User: The target is a TerB family tellurite resistance protein from Bacteroidales, possibly a single domain: MDALVKSQFLCLYCMVLADGIIDALEMEKLYKIGTEQYGLTQAEITSAVRDAGTSFIFPESLPDKIRLLMNLAEIALADNDIDPTEKALMRKYIIKMGFLESNADGISDFIFSAVQNHLTLEQVLNSISNN

The starting binder is a nanobody, numbered sequentially along its chain: EVQLVESGGGLVQAGGSLRLSCAASGSISDALIVGWYRQAPGKQRVVVASINFNGILAYSNSVKGRFTISRDNAKNTVYLQMNSLKPEDTAVYYCWLFYDPSSNYWGQGTQVTVSS

Modelled complex:
Amino acid sequence: MDALVKSQFLCLYCMVLADGIIDALEMEKLYKIGTEQYGLTQAEITSAVRDAGTSFIFPESLPDKIRLLMNLAEIALADNDIDPTEKALMRKYIIKMGFLESNADGISDFIFSAVQNHLTLEQVLNSISNN
Amino acid sequence: EVQLVESGGGLVQAGGSLRLSCAASGSISDALIVGWYRQAPGKQRVVVASINFNGILAYSNSVKGRFTISRDNAKNTVYLQMNSLKPEDTAVYYCWLFYDPSSNYWGQGTQVTVSS
């Protein structure tokens, strides 16, 4: 498994762990994202979850950063409510991806709103490009 | 396929304690998640406690501080110690083992009834 793909997927798993309790719906979404967006098999996903000790590598391009953030928000919204721990973790990932700390809350709010309104990645990227 | 059998449920007065057991027919050491869910009458099944592969324990807010999940991999058994029970804890309690989406298993449940 590519180290970048594994690292991004483990960020999603950390979002599943963010409030501590592990819900079957969150695990279902994690596997769906891994297979559909990252091209992983169930066995690769299971192996990555078991190997939680890897360091994180973040995407370099803006589209890939936004895609990861949208996938993180989708997992956090699996129970229709955003836990404060999940929001704090989202903020940390935004900063680690190289966005300005002063923009982190605004980016977070924008991404959560976009996912709640079912916007596509293209629609989100077009909004950012025109602003 | 793994078979799960819960036991230890029953009728208990408020403030009392129960210890639930979940015996698995196979190894639980490879499960990504072991957990306990409960389903109150007329409600959806909800998670109350879990252990992930790395041993991190987690609890719902409604049971935190009162319930303790544990496991014994040598005996292939998961436990739920329930203390300071309340009438709101009345439910059927289910053991859950998750290996992957195609290999996750539920027990048939054990009734816990807490009288006021």

How does it sit?

Advisor: Every structure and binding effect here is a computational prediction, not a measurement. The binder's CDR1 meets target Ile22 and the helical residues Thr46, Val49 and Arg50. CDR2 and the framework lie along the target's Gly20 to Ala24 stretch, mostly loop, while CDR3 covers target Ala24, Met27, Tyr31 and Gln42.

User: What does binder isoleucine 33 to valine do?

Advisor: It is predicted to improve binding. This CDR1 residue keeps its contact with target Ile22 and now reaches Met27. Binder Ser50 gains a hydrogen bond to the Ile22 backbone, though binder Ser102 loses its bond to target Gln42. The shorter side chain may let the surfaces settle closer. Val33 enters the parent sequence, the best design so far.

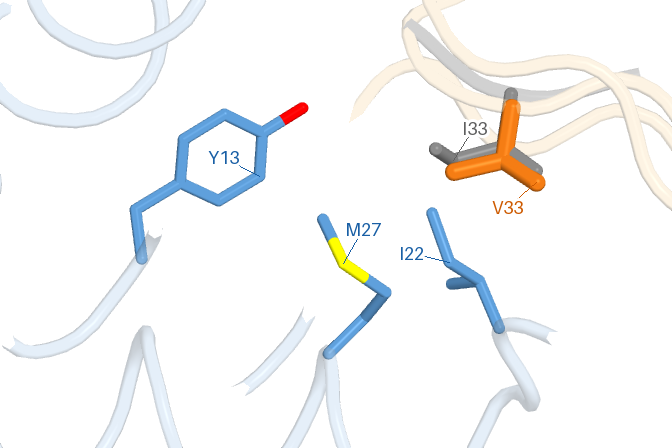
Isoleucine 33 to valine near target Ile22 and Met27, with the old side chain gray, the new one orange and target residues blue. These views use one predicted model apiece and draw its polar contacts as dashes; the discussion ignores those that don't recur across predictions.

User: And leucine 32 to phenylalanine, also in CDR1?

Advisor: That underperforms badly in silico. Leucine rests against target Thr46, Val49 and Arg50, whereas the variant has no reliable placement. The ring may fit poorly in this background.

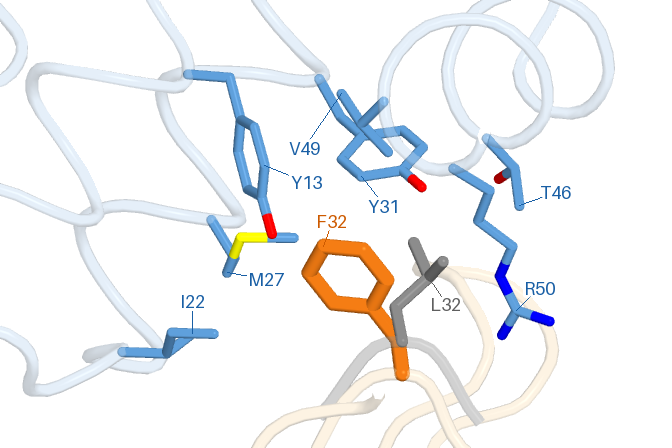
Leucine 32 to phenylalanine near target Thr46, Val49 and Arg50.

User: What about proline 101 to serine in CDR3?

Advisor: The substitution is predicted to impair binding. Proline sits against target Tyr31 and Gln42; with serine, the binding geometry is uncertain. Losing a rigid, nonpolar ring could loosen the loop.

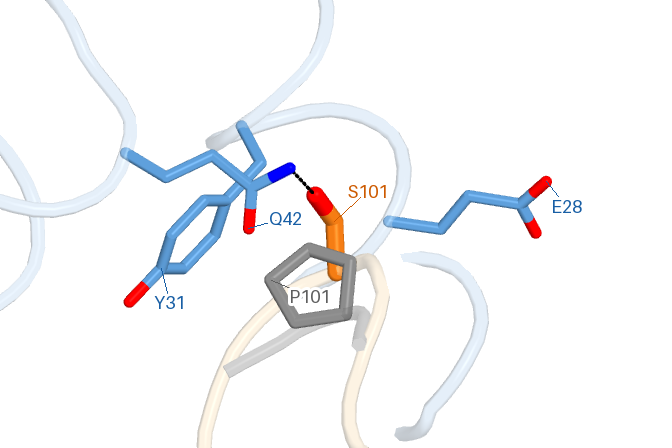
Proline 101 to serine near target Tyr31 and Gln42.

User: Suppose we combine asparagine 52 to glutamine, phenylalanine 98 to methionine and proline 101 to leucine?

Advisor: The combination underperforms in silico. In the parent sequence, CDR2's Asn52 grazes target Tyr13, while CDR3's Phe98 and Pro101 both touch target Tyr31. No dependable complex emerges, and no single substitution can be blamed.

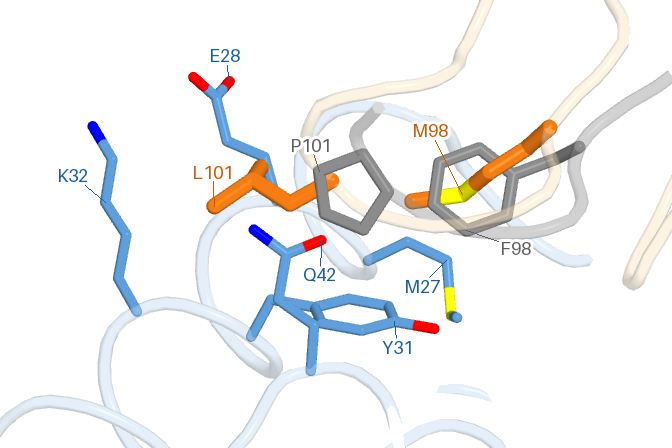
Proline 101 to leucine and phenylalanine 98 to methionine near target Met27, Tyr31 and Gln42.

User: How does alanine 58 to glycine in CDR2 fare?

Advisor: It outperforms the parent sequence in silico and is kept. Alanine presses on target Gly20 and Ile21, which glycine only brushes, and binder Asn52 gains a hydrogen bond to target Tyr13. Removing the methyl group may give the target's loop room.

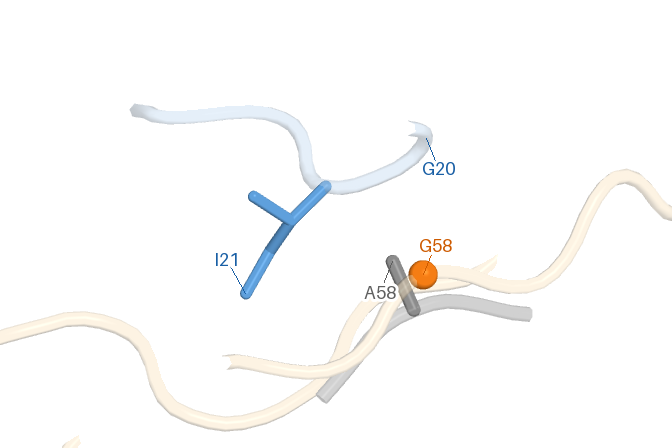
Alanine 58 to glycine near target Gly20 and Ile21.

User: What about leucine 57 to alanine, glycine 58 to leucine and aspartate 100 to isoleucine?

Advisor: Together they are predicted to impair binding severely. Binder Leu57 and Gly58 skim target Gly20, and CDR3's Asp100 lies against target Tyr31. The variant cannot be placed with confidence. Crowding at 58 is plausible, but not isolated.

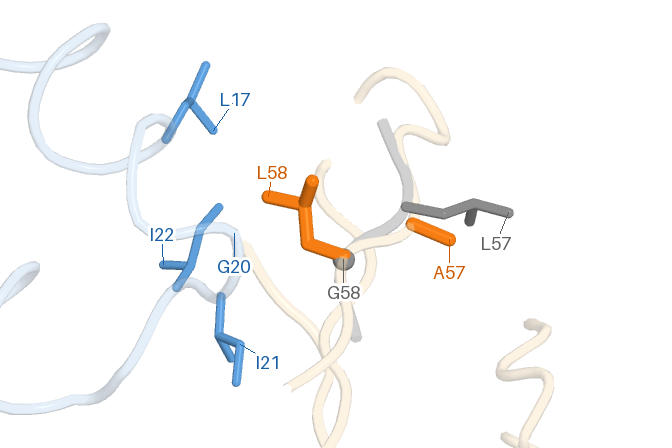
Glycine 58 to leucine and leucine 57 to alanine near target Gly20 and Ile21.

User: And leucine 32, valine 33 and serine 102, each to tyrosine?

Advisor: This trial underperforms by a wide margin in silico. Binder Leu32 and Val33 fit against nonpolar target side chains, including Val49 and Ile22, while Ser102 just reaches target Gln42. The added rings may be too bulky, though the uncertain structure cannot show it.

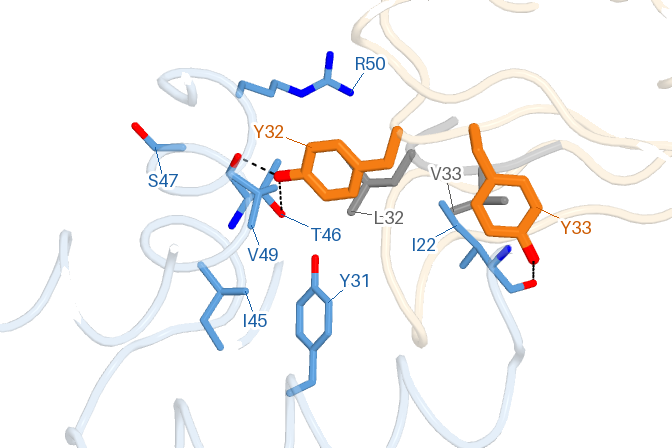
Leucine 32 to tyrosine and valine 33 to tyrosine near target Ile22, Tyr31 and Val49.

User: What happens with leucine 32 to phenylalanine, asparagine 52 to aspartate and tyrosine 59 to histidine?

Advisor: They are predicted to improve binding greatly, and all join the parent sequence. Binder Phe32 gives up leucine's contact with target Arg50, keeps Tyr31, Thr46 and Val49, and adds Tyr13 and Met27, a largely hydrophobic pocket. Binder Asp52 retains the hydrogen bond to Tyr13, and binder Phe53 now touches that ring too. In CDR2, His59 grazes target Ile21 as tyrosine does. Given its earlier result, Phe32 seems to depend on its surroundings.

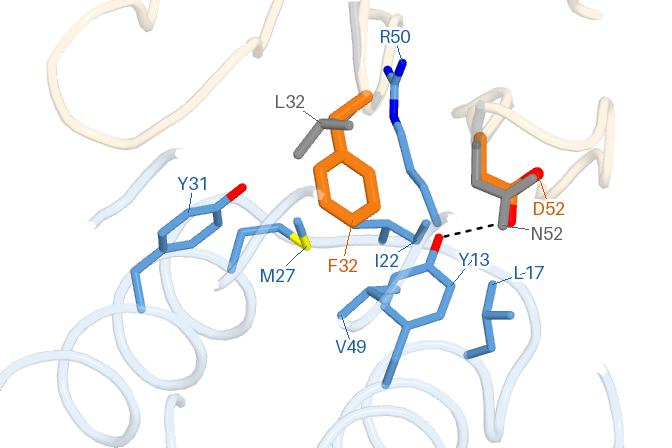
Leucine 32 to phenylalanine and asparagine 52 to aspartate near target Tyr13, Met27 and Tyr31.

User: What does glycine 58 to methionine do?

Advisor: It underperforms in silico. Methionine reaches target Leu17, Gly20, Ile21 and Ile22, but binder Ser50 loses its bond to the Ile22 backbone, and binder Val33 and Ile56 slip off target Met27 and Leu17. The side chain may wedge the surfaces apart.

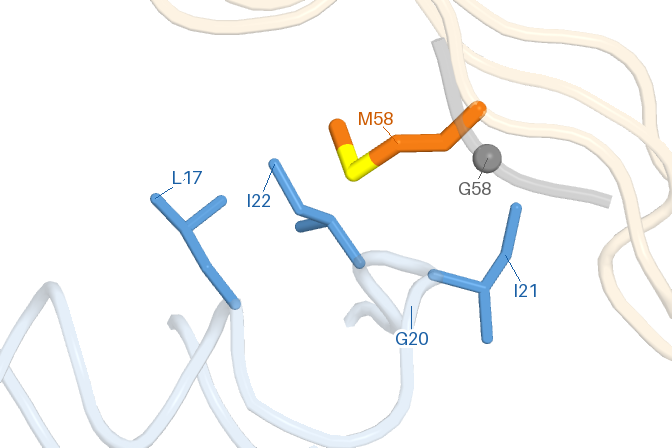
Glycine 58 to methionine near target Leu17, Gly20, Ile21 and Ile22.

User: And glycine 58 to serine, phenylalanine 98 to arginine and asparagine 104 to alanine?

Advisor: These are predicted to impair binding sharply, leaving no trustworthy arrangement. Binder Phe98 covers target Met27 and Tyr31, a patch probably ill suited to arginine's charge. However, Gly58 by the target loop and Asn104 near target Glu28 change too, so the cause stays open.

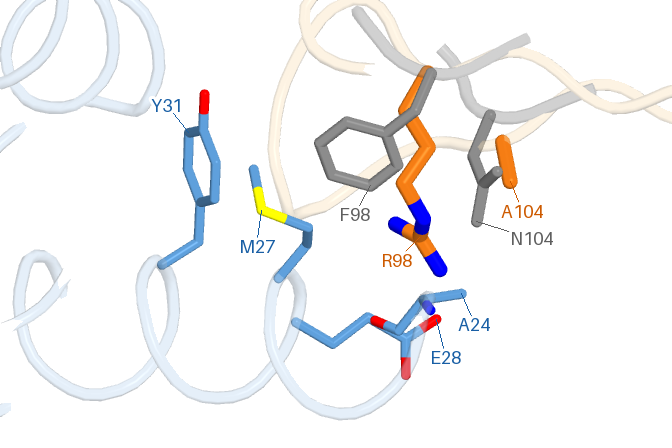
Phenylalanine 98 to arginine and asparagine 104 to alanine, overlaid on the parent sequence's pose near target Met27, Glu28 and Tyr31.

User: What if we revert aspartate 52 to asparagine?

Advisor: In silico, the reversion underperforms heavily, showing that Asp52 matters in this background. Both residues hydrogen bond to target Tyr13, but a carboxylate may accept that bond more strongly. Binder Val33 also loses target Met27, and binder Trp96 and Trp106 lose target Asp23 and Ala24.

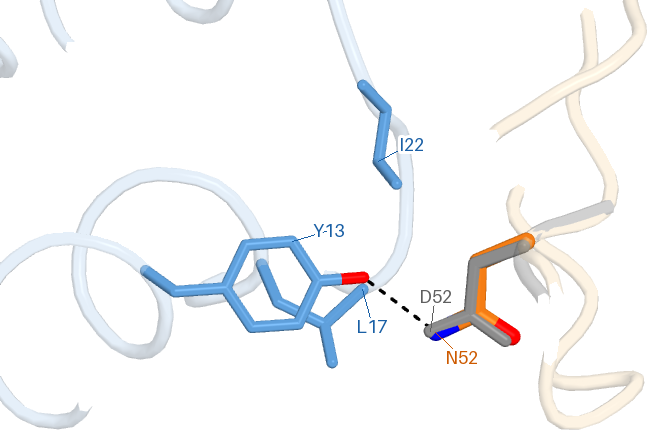
Aspartate 52 to asparagine near target Tyr13.

User: How about serine 50 to aspartate in CDR2?

Advisor: It is predicted to impair binding substantially. Aspartate keeps serine's bond to the target's Ile22 backbone but presses against Ile21 and Ile22, and binder Val33, Val47 and Ile56 lose contacts. Burying a charge beside those isoleucines is probably costly.

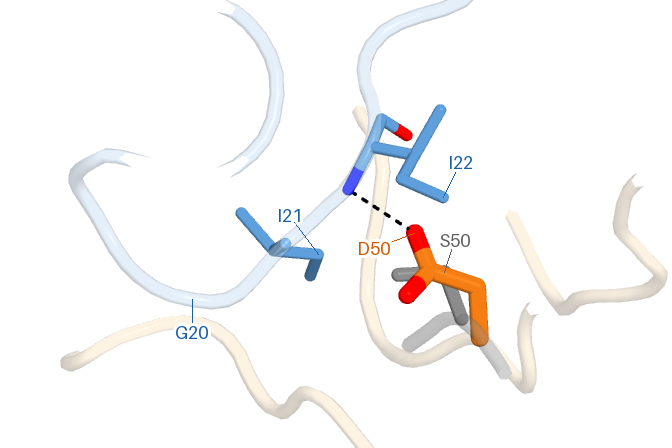
Serine 50 to aspartate near target Ile21 and Ile22.

User: What about aspartate 30 to tryptophan, phenylalanine 53 to leucine and phenylalanine 98 to leucine?

Advisor: The set falls far behind, underperforming the parent sequence in silico. Binder Trp30 finds no stable contact, whereas Asp30 has a backbone hydrogen bond with target Arg50. Binder Leu53 loses target Tyr13, and Leu98 loses target Tyr31. Aromatic contacts may matter, but the effects cannot be separated.

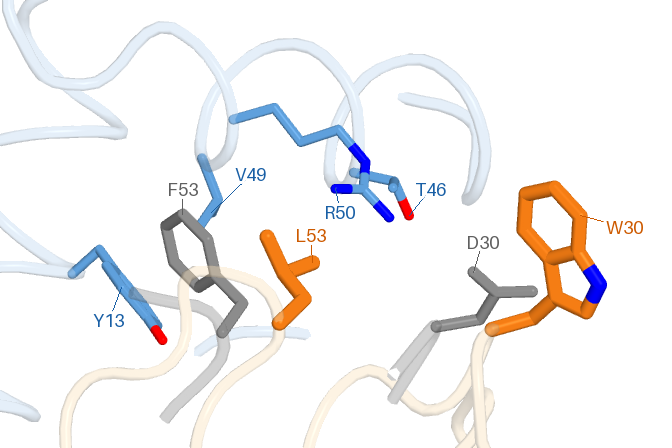
Phenylalanine 53 to leucine and aspartate 30 to tryptophan near target Tyr13, Val49 and Arg50.

User: And isoleucine 56 to glutamine in CDR2?

Advisor: Predicted binding is essentially unchanged, so the parent sequence stays. Isoleucine leans on target Leu17, while glutamine only brushes Leu17 and Gly20, suggesting that this contact contributes little.

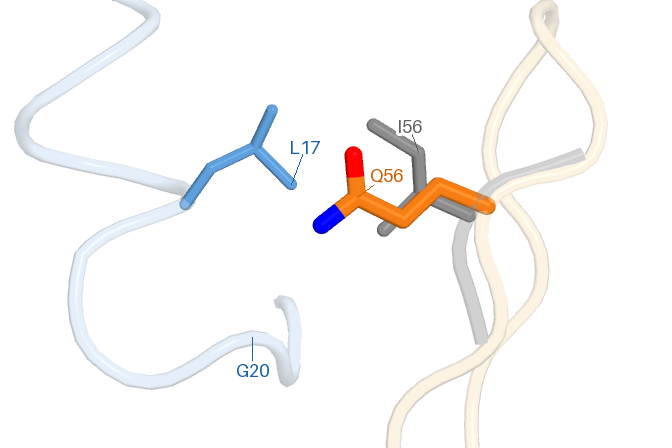
Isoleucine 56 to glutamine near target Leu17 and Gly20.

User: What about phenylalanine 53 to tyrosine, isoleucine 56 to valine and serine 102 to aspartate?

Advisor: This combination underperforms in silico. All keep their target partners, and binder Tyr53 adds a hydrogen bond to the target's Val49 backbone. Binder Trp106 loses target Ala24, but the contacts offer no clear explanation.

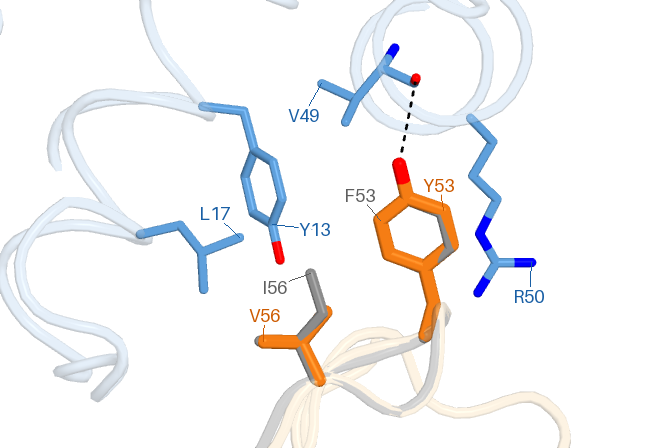
Phenylalanine 53 to tyrosine and isoleucine 56 to valine near target Tyr13, Leu17 and Val49.

User: And alanine 31 to serine, tyrosine 99 to phenylalanine and asparagine 104 to glutamine?

Advisor: They are predicted to improve binding and are carried forward. CDR3's longer Gln104 hydrogen bonds to target Glu28, which asparagine only approaches. Binder Ser31 loses alanine's backbone bond with target Arg50, and Phe99 remains at the edge of target Tyr31 and Thr46. The new bond may help, though no trial isolates it.

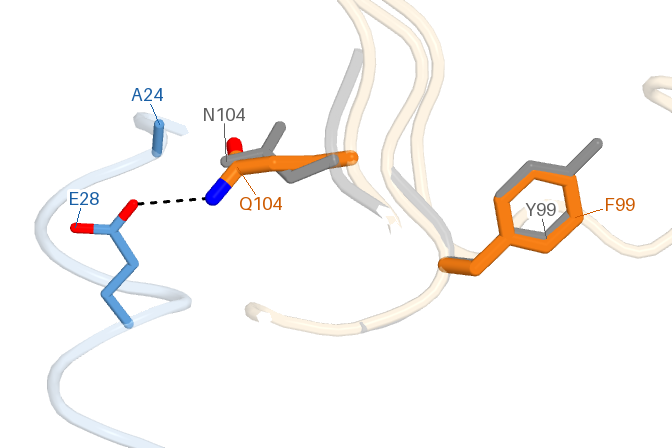
Asparagine 104 to glutamine and tyrosine 99 to phenylalanine near target Ala24 and Glu28.

User: Which design is best overall?

Advisor: This one, which far outperforms the start in silico and has a confidently modelled interface: EVQLVESGGGLVQAGGSLRLSCAASGSISDSFVVGWYRQAPGKQRVVVASIDFNGILGHSNSVKGRFTISRDNAKNTVYLQMNSLKPEDTAVYYCWLFFDPSSQYWGQGTQVTVSS

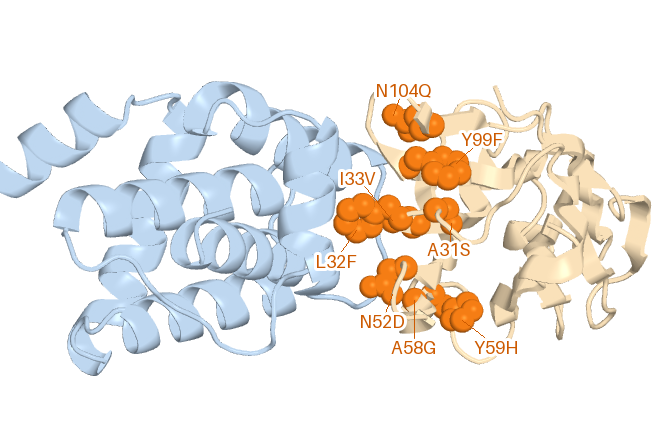
The final complex, with the target pale blue, the binder pale orange and side chains that differ from the start as orange spheres.

User: So what does this target want from a binder?

Advisor: The predictions favor a hydrophobic core with well-placed polar partners. Binder Phe32 fills the pocket around target Tyr13, Met27, Tyr31 and Val49, apparently needing Asp52, which bonds to Tyr13. Binder Phe53, Phe98 and Pro101 set rings against the target's tyrosines, although only the proline is tested alone. At the rim, binder Asp30, Ser102 and Gln104 hydrogen bond to target Arg50, Gln42 and Glu28.

Along the target's Gly20 to Asp23 loop, the predictions favor small binder residues: valine at 33, serine at 50 and glycine at 58. Position 56 tolerates glutamine. They disfavor bulk at 58, aspartate at 50, asparagine at 52 alongside Phe32, and serine at 101, and they suggest that extra contacts are not worth displacing existing ones.